# Designing an antibody Fv against a bacterial DUF302 domain-containing protein

The target's sequence: MNQLYVREAQGSVDVTGLRLEAAVQAHKFGVIGVIDLKGKMAEKGVAFDNECRIFEVCNPVRAKQVLTKDMRIATALPCRIAVYEEGGKVKVATLLPTETLRLFAVPELEPVAQEIETEIKAMIDEATRG

The starting heavy and light chains, each numbered sequentially from its first residue: VH: EVQLQESGPSLVKPSQTLSLTCSVTGDLGGPTLVSWIRKFPGNKLEYMGYITSLGRIYYHPSLKSRISITRDTSKNQYYLQLNSVTTEDTATYYCARLFFLYWGQGTSVTVSS VL: DIVLTQSPATLSVTPGDSVSLSCRASQSVYNHLHWYQQKSHESPRLLIKYARTLASGIPSRFSGSGSGTDFTLSINSVETEDFGMYFCQQVNSLSLTFGGGTKLEIK

This is the structural model for those sequences.
């Protein structure tokens, strides 16, 4: 079951995160949050060996489109893109917007979900392209 | 089309603070990632630091004690301050956005008595 | 800091020649290398991003190659508008650095 889009990056989580932020903005989305999970765990005395950062990305027009049809979709917003270390590699991953939107059974939003998914995949490809 | 334009004094005296503004116009979708770069006489380029769309800041270690990068999101303006300047800070200063994809025109600053 | 060494420092050519400019990094930067052109009294113009990707609006006579520590910018059939400075930049670490530049001048 492949509900994720995953790409391997070269270089550090720091650099990949900057590449991703630039790609998000180039696609007219905004980065509205960045969560540093390794750092957050360390603040609470929990050691974790791998970098893991979660980028929250949003396009307000797209958010309005989906929320106008079903406010419950707010539970799946904003789109999240993770940049993390795994097995000595840096990866960038997201849950496919088409998969998450299907949970709400609003079929008229499938074209919007596909458009958002196309943009998110392009951002990840741009951030990871070797 | 997004454009960047640097502005500020062209002459600053040693020991003073250099203050520059980067004005971003065009596709006004909100705050953006902005970097500051300078070019010394002799064509040497130096990266100074950045501020992200969320306001996270990075300063190059060689400048960390003297540099400040700030912004006013309501004006789409980004600011550079460099304290305690010397003649070695004479350079053309640039702002750039989206990880150096778009550069401003540059503004020449001379540090002299 | 990652040191980028560009060679040659100056390259004198006749319009129509094909040239290659070198950038060597002191440690691997993977594909995290950009190339810029800067003419007198102008801002840097991005030519190649991430070692090999031609930036939007850049003529196809420009190309980039390499990875790791050795990178090349190639210009097929130099035109009169191509004369100026060329810089490489590594974006592999937050302490971003530039090469010293290669001056491309008319012979």
């Amino acid at each position: 079951m492949n509900q994720l889009y995953v790409r391997e990056a070269q270089g550090s989580v720091d650099v990949t995160g900057l590449r991703l932020e630039a790609a998000v903005q180039a696609h007219k989305f905004g980065v509205i949050g960045v969560i540093d999970l390794k750092g957050k765990m360390a603040e609470k005395g929990v050691a974790f060996d791998n970098e893991c950062r979660i980028f929250e990305v949003c396009n307000p027009v797209r958010a309005k489109q989906v929320l106008t049809k079903d406010m419950r979709i707010a539970t799946a917003l904003p789109c999240r893109i993770a940049v993390y270390e795994e097995g000595g590699k840096v990866k960038v991953a997201t849950l496919l917007p088409t998969e998450t939107l299907r949970l709400f059974a609003v079929p008229e939003l499938e074209p919007v979900a596909q458009e958002i998914e196309t943009e998110i995949k392009a951002m990840i490809d741009e951030a990871t392209r070797g | 089309e997004v454009q960047l334009q640097e502005s500020g004094p062209s002459l600053v005296k040693p020991s003073q603070t250099l203050s520059l503004t980067c004005s971003v116009t065009g596709d006004l979708g909100g705050p953006t990632l902005v970097s500051w770069i300078r070019k010394f006489p002799g064509n040497k380029l130096e990266y100074m630091g950045y501020i992200t769309s969320l306001g996270r800041i990075y300063y190059h270690p060689s400048l960390k004690s003297r540099i400040s990068i700030t912004r006013d999101t309501s004006k789409n303006q980004y600011y550079l301050q460099l304290n305690s300047v010397t003649t070695e800070d004479t350079a053309t200063y640039y702002c750039a956005r989206l990880f150096f994809l778009y550069w401003g025109q540059g503004t020449s600053v001379t540090v002299s008595s | 800091d990652i040191v980028l060494t560009q060679s040659p420092a100056t390259l004198s050519v006749t319009p129509g020649d094909s040239v290659s400019l070198s950038c060597r990094a002191s440690q691997s930067v993977y594909n995290h290398l950009h190339w810029y052109q800067q003419k007198s009294h102008e801002s840097p113009r991005l030519l190649i991003k991430y070692a090999r990707t031609l930036a939007s609006g850049i003529p196809s006579r420009f190309s980039g190659s390499g990875s790791g520590t050795d990178f090349t910018l190639s210009i097929n059939s130099v035109e009169t508008e191509d004369f100026g400075m060329y810089f490489c930049q590594q974006v592999n670490s937050l302490s971003l650095t530039f090469g010293g530049g290669t001056k491309l001048e008319i012979k």

Every structure and outcome here is a computer's prediction of the interface, and none comes from the bench.

## The target's first helix and C-terminal end

What happens with light H32→F / L94→V, in CDR-L1 and CDR-L3? The pair is expected to help, and this variant becomes the reference, the best design so far, on which further changes are made.

Light H32 hydrogen-bonds to the target's R19 and the backbone of Q10, and rests against V15. Phenylalanine cannot make those bonds, but it keeps touching R19 and packs on T128, R129 and G130 at the target's C-terminal end. Light V94 retains leucine's contact with the target's D14 and adds V15. Meanwhile, heavy R56 loses its salt bridge to the target's E21. The new packing may outweigh the lost polar contacts, though neither change can claim the gain alone.

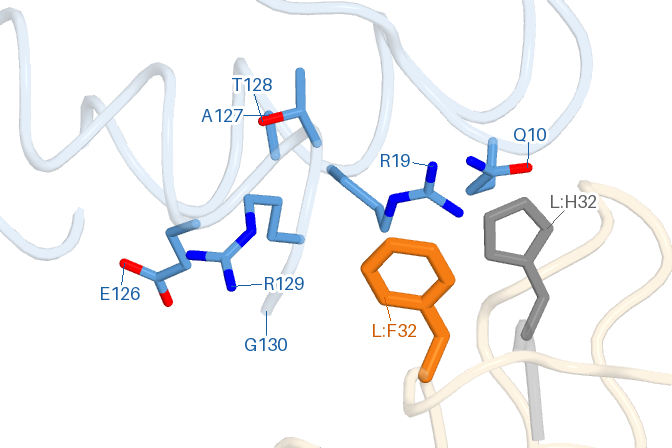
Light H32→F, with the old side chain in gray, the new one in orange, and target residues including Q10, R19 and T128 to G130 in blue. Throughout, dashed lines are the polar contacts of just the one model drawn; the text follows the consensus of the predictions, so the two can differ.

How does the design respond to heavy S53→K / F99→Y with light Y30→A? The predicted effect is strongly negative, and the reference stands.

Heavy S53, in CDR-H2, hydrogen-bonds to the target's E21. Heavy F99, in CDR-H3, lies on L18, R19 and A22 of the same helix, and light Y30, in CDR-L1, bonds to the target's Q10. The variant has no reliable placement on the target, so its contacts cannot be read. Lysine might seem a natural partner for glutamate, but it may be too long for a site that serine fills at close range.

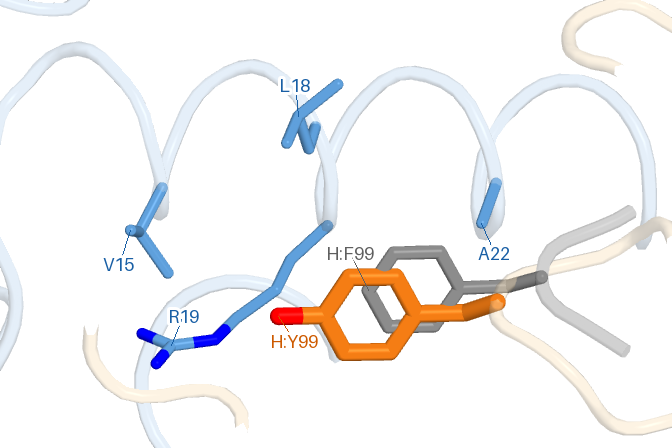
Heavy F99→Y beside the target's V15, L18, R19 and A22.

Suppose two tyrosines are replaced, with light Y30→F / Y50→G? This is expected to hurt, so both tyrosines stay.

Light F30 still packs on the target's Q10 but lacks the hydroxyl for a hydrogen bond. In CDR-L2, light Y50 covers the target's E126 and G130, whereas glycine only grazes G130. Light N31 also loses its bond to the backbone of the target's R129. A looser hold on the C-terminal end is a plausible cause.

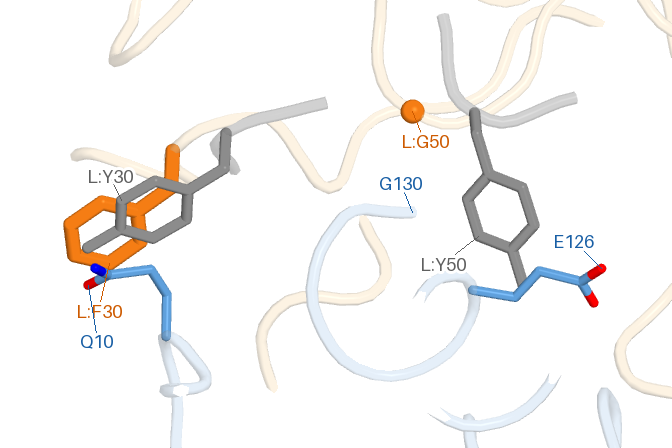
Light Y30→F / Y50→G with the target's Q10, E126 and G130.

What about heavy T32→S / S53→K? The pair is expected to hurt badly and is dropped.

In the reference, heavy T32 in CDR-H1 hydrogen-bonds to the target's Q25, one helical turn from the E21 that heavy S53 holds. Again the prediction finds no dependable pose. Threonine to serine preserves the hydroxyl, and lysine at heavy 53 is common to both variants that cannot be placed. Suspicion therefore falls on the lysine, although it is never tested alone.

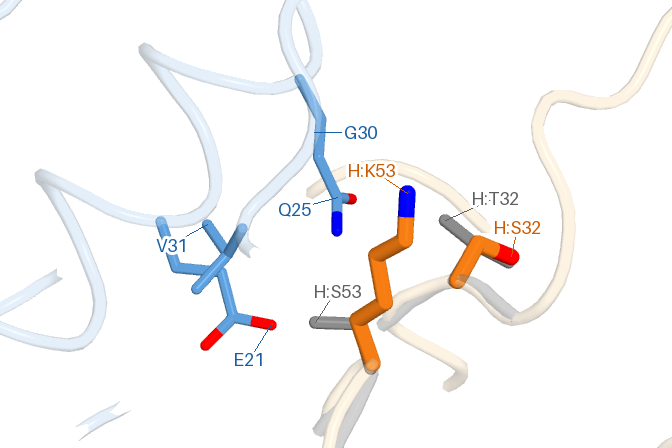
Heavy T32→S / S53→K laid onto the reference's pose, near the target's E21, Q25, G30 and V31.

## The helix face and the neighboring strand

Where does heavy F99→L / L101→Y with light N31→G lead? The predicted effect is strongly positive, and all three changes pass into a new reference.

Heavy L99 covers the same target residues as phenylalanine, L18, R19 and A22. Farther along CDR-H3, heavy L101 has no lasting contact, but tyrosine reaches the target's A26. Heavy L33 also settles against the target's A22. In CDR-L1, light G31 gives up asparagine's bond to the backbone of the target's R129 and just brushes G130. Alanines leave a helix face open to close hydrophobic packing, and a better fit there may explain the gain, though the changes cannot be separated.

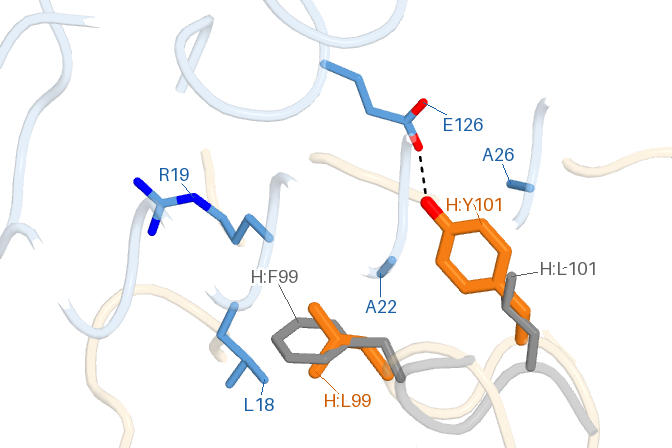
Heavy F99→L / L101→Y with the target's L18, R19, A22, A26 and E126.

Does heavy L54→M with light N92→T make a difference? The predicted effect is about neutral, and the reference is kept.

Heavy L54, in CDR-H2, lies along I32, G33 and V34 of a target strand. Methionine, also hydrophobic, covers these and adds V31, but heavy Y101 loses the target's A26. Light 92, in CDR-L3, only skims the target's G11, V15 and R19 with either side chain. The variant seems to trade one modest contact for another.

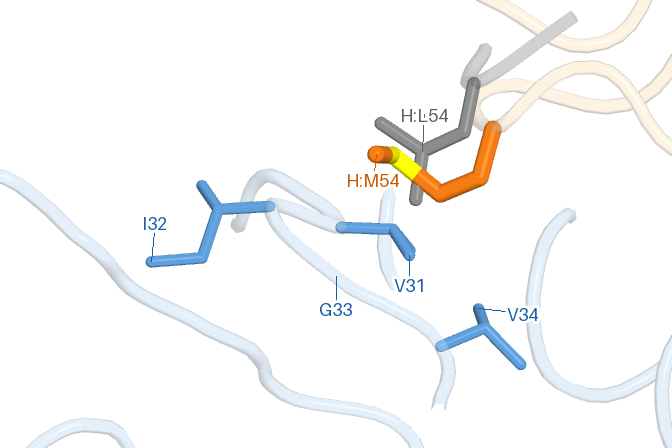
Heavy L54→M along the target's V31, I32, G33 and V34.

And if charges are altered, with heavy R56→I and light N92→D? The predicted effect is negative, so neither change is retained.

In this reference, heavy R56 in CDR-H2 forms a salt bridge with the target's D14, while also sitting near the target's positively charged R53. Isoleucine removes both the attraction and the repulsion, and makes no stable contact of its own. Light D92 could in principle pair with the target's R19, but remains only loosely in touch with it. The likeliest reading is that a useful salt bridge is lost and nothing replaces it.

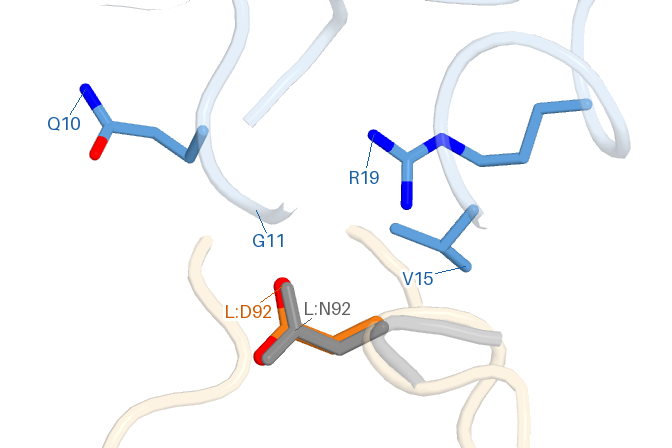
Light N92→D near the target's Q10, G11, V15 and R19.

What follows from heavy S53→A with light F32→L / Y50→L? Together they are expected to hurt, and the reference holds.

Heavy A53 loses serine's hydrogen bonds to the target's E21. Light F32 spans the target's Q10, R19 and T128 to G130, but leucine keeps only Q10. Light L50 moves from the target's R19 and E126 onto R129 and G130, and light V91 loses its backbone bond to R19. Several holds on that arginine go at once, which may matter as much as the missing serine hydroxyl.

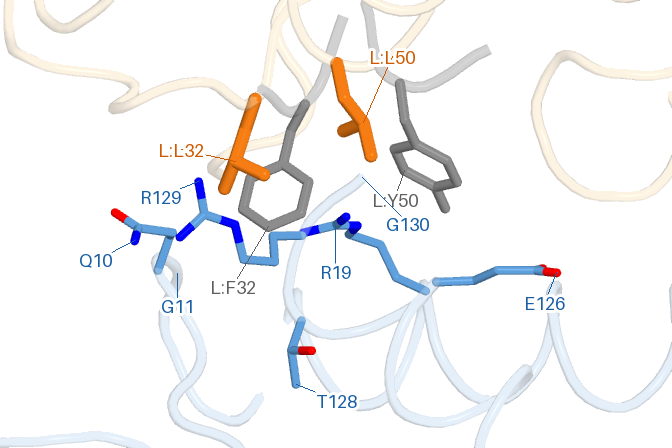
Light F32→L / Y50→L with target residues including Q10, R19, E126 and T128 to G130.

## CDR-H1 and the surface around the strand

What do two rings do in place of glycines, with heavy G29→F / G30→F? They are expected to help, and both join the reference.

Neither CDR-H1 glycine holds a contact with the target. Heavy F29 now packs on the target's P60 and V61, in a helix, and heavy F30 on its G30, I32 and P60. Nearby, heavy L33 trades packing on the target's L18 and A22 for a backbone bond to Q25. The target's E21 loses a hydrogen bond from heavy S53 but regains the salt bridge from heavy R56. The benefit probably comes from covering a nonpolar patch that the glycines leave unused.

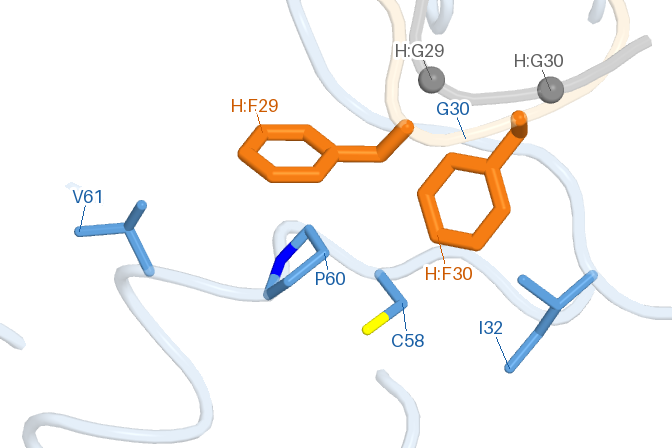
Heavy G29→F / G30→F with the target's G30, I32, C58, P60 and V61.

Now what of heavy F30→G / L54→M? Little change is predicted, and the reference remains as it is.

Glycine gives up the ring's packing on the target's G30, I32 and P60, while heavy M54 keeps the strand from I32 to V34. Heavy S53 recovers hydrogen bonds to the target's E21 and Q25 as heavy R56 loses its salt bridge. Since heavy F29 is still present, it may be the more important of the two rings, although the restored bonds could be masking a cost.

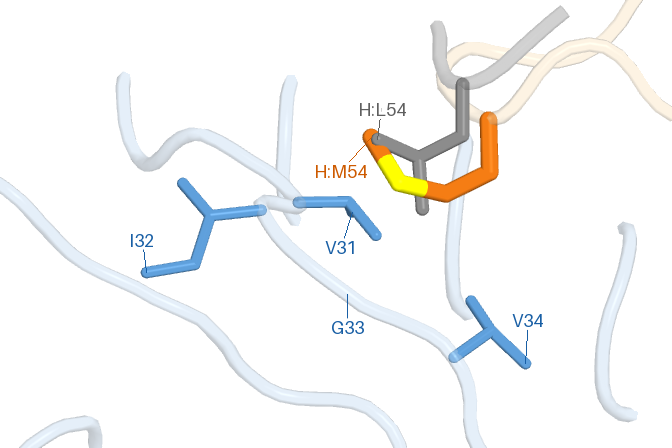
Heavy L54→M against the target's strand from V31 to V34.

How does heavy F30→G / L98→I with light F32→A fare? Its predicted effect is negative, and it is set aside.

Heavy G30 again leaves the target untouched. In CDR-H3, heavy I98 keeps leucine's contacts with the target's Q25 and A26 and adds A22. Light A32, however, abandons the target's A127 to G130 and scarcely reaches R19, and light V91 loses its backbone bond to that arginine. Because heavy F30→G has just been tolerated, the space left at light 32 is the leading suspect.

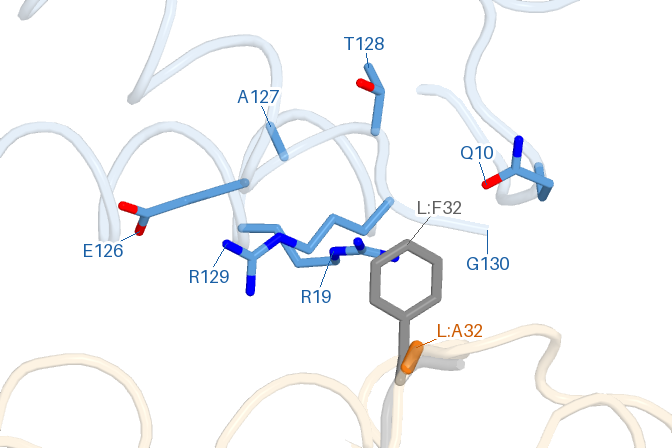
Light F32→A with target residues including Q10, R19 and E126 to G130.

## The CDR1 loops of both chains

What if CDR-L1 takes small polar residues, with light Y30→S / F32→N? The expected effect is roughly nil, so the reference is unchanged.

Light S30 stays against the target's Q10 and hydrogen-bonds to it. Light N32 covers less than phenylalanine but still touches the target's R19 and G130. Light Y50 and V91 add packing on R19, and light K49 forms a salt bridge with the target's E126. A ring at light 32 thus appears dispensable when neighbors compensate. Unlike leucine and alanine, asparagine still links R19 to the C-terminal end.

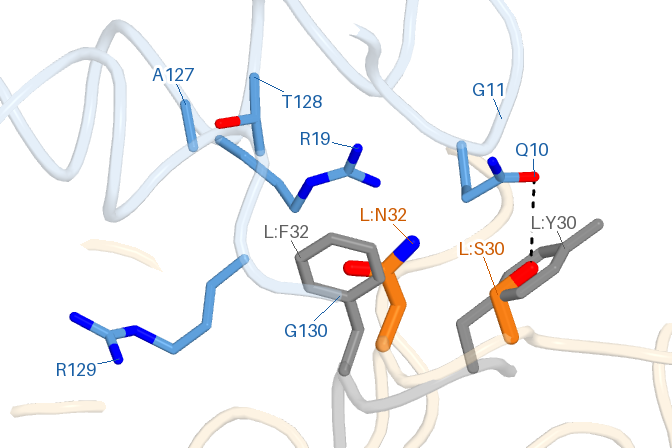
Light Y30→S / F32→N with target residues including Q10, R19 and G130.

What comes of larger aromatics, heavy Y101→W with light F32→Y? They are expected neither to help nor to hurt appreciably, and are not adopted.

Light Y32 packs on the target's Q10, R19, T128 and R129, and adds hydrogen bonds to R19 and the backbones of Q10 and T128. Heavy W101 leaves the target's A26 and only glances off E126. These effects may cancel, or the new bonds may do little more than replace bonds to water.

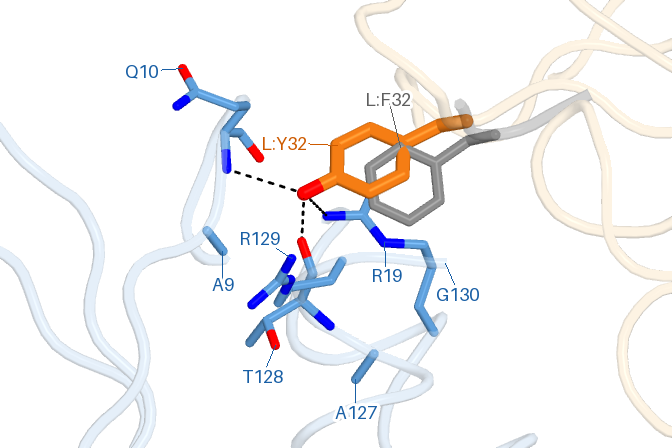
Light F32→Y with target residues including Q10, R19, T128 and R129.

Consider heavy T32→L with light Y30→S: what is the result? The prediction is essentially level with the reference, which stays.

Heavy L32 cannot make threonine's hydrogen bond to the target's Q25, but the backbone of heavy P31 supplies one. Light S30 touches the target's Q10 as tyrosine does, and light N92 gains a bond to the target's R19. With another partner available for Q25, the threonine seems replaceable.

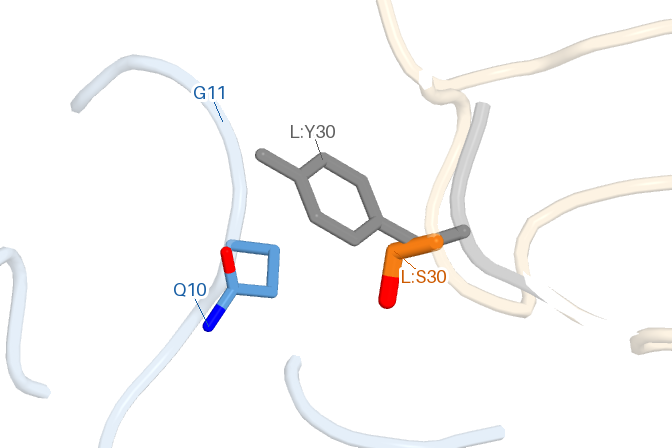
Light Y30→S beside the target's Q10 and G11.

How do heavy F29→M / S53→R and light Y30→P play out? They are expected to hurt a great deal, and none is kept.

Heavy S53 is only in slight contact in this reference. Arginine packs on the target's Q25, G30 and V31 and bonds to the backbone of V31, without pairing with E21. Heavy M29 keeps the target's P60 but exchanges V61 for K28 and F29, while heavy F30 loses its packing on the target's G30, I32 and P60. Light P30 still touches the target's Q10. The arginine may crowd heavy F30 off its patch, though the methionine or a proline-stiffened CDR-L1 could contribute.

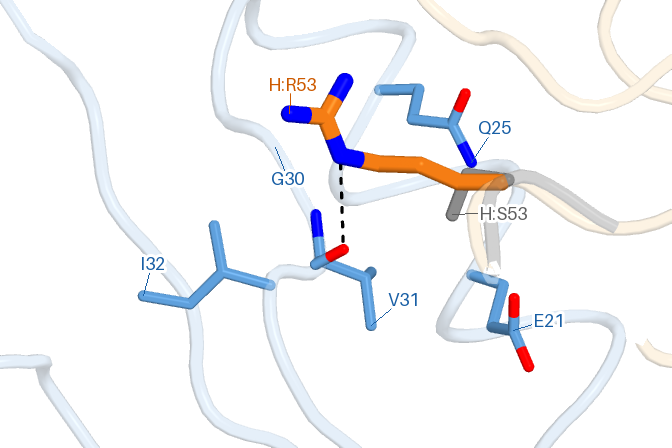
Heavy S53→R with the target's E21, Q25, G30, V31 and I32.

## What the target asks of a binder

The best design carries heavy G29→F / G30→F / F99→L / L101→Y and light N31→G / H32→F / L94→V. It is predicted to be far better than the start, with a confidently modelled interface.

Its sequences are: VH: EVQLQESGPSLVKPSQTLSLTCSVTGDLFFPTLVSWIRKFPGNKLEYMGYITSLGRIYYHPSLKSRISITRDTSKNQYYLQLNSVTTEDTATYYCARLLFYYWGQGTSVTVSS VL: DIVLTQSPATLSVTPGDSVSLSCRASQSVYGFLHWYQQKSHESPRLLIKYARTLASGIPSRFSGSGSGTDFTLSINSVETEDFGMYFCQQVNSVSLTFGGGTKLEIK

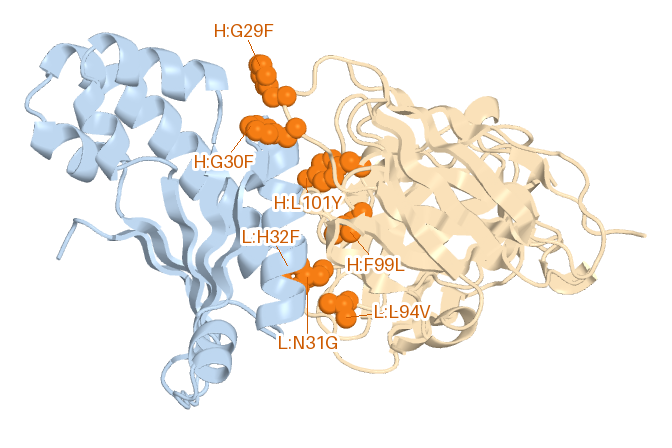
The whole final complex, with the target in pale blue, the binder in pale orange and side chains that differ from the start as orange spheres.

The predictions favor broad hydrophobic coverage by the heavy chain. Leucines at heavy 98 and 99, with tyrosines at heavy 50 and 101, cover the target's helix from L18 to A26. Leucine or methionine at heavy 54 suits the strand around the target's I32. Phenylalanines at heavy 29 and 30 reach the patch around the target's P60, with heavy 30 apparently the more expendable.

On the light chain, they favor a residue at 32 that joins the target's R19 to its C-terminal end: phenylalanine, or in some combinations tyrosine or asparagine. Tyrosine at light 50 sits by the target's E126, and valine at light 94 by D14 and V15. Light 30 accepts tyrosine or serine. Among the polar positions, the predictions favor keeping serine at heavy 53, and arginine at heavy 56 within reach of the target's D14 or E21.

The clearest thing to avoid is lysine or arginine at heavy 53, present in every variant with a large predicted loss. Leucine or alanine at light 32, glycine or leucine at light 50, and isoleucine at heavy 56 also appear only in poorer variants. Each comes with other changes, so these cautions remain inferences.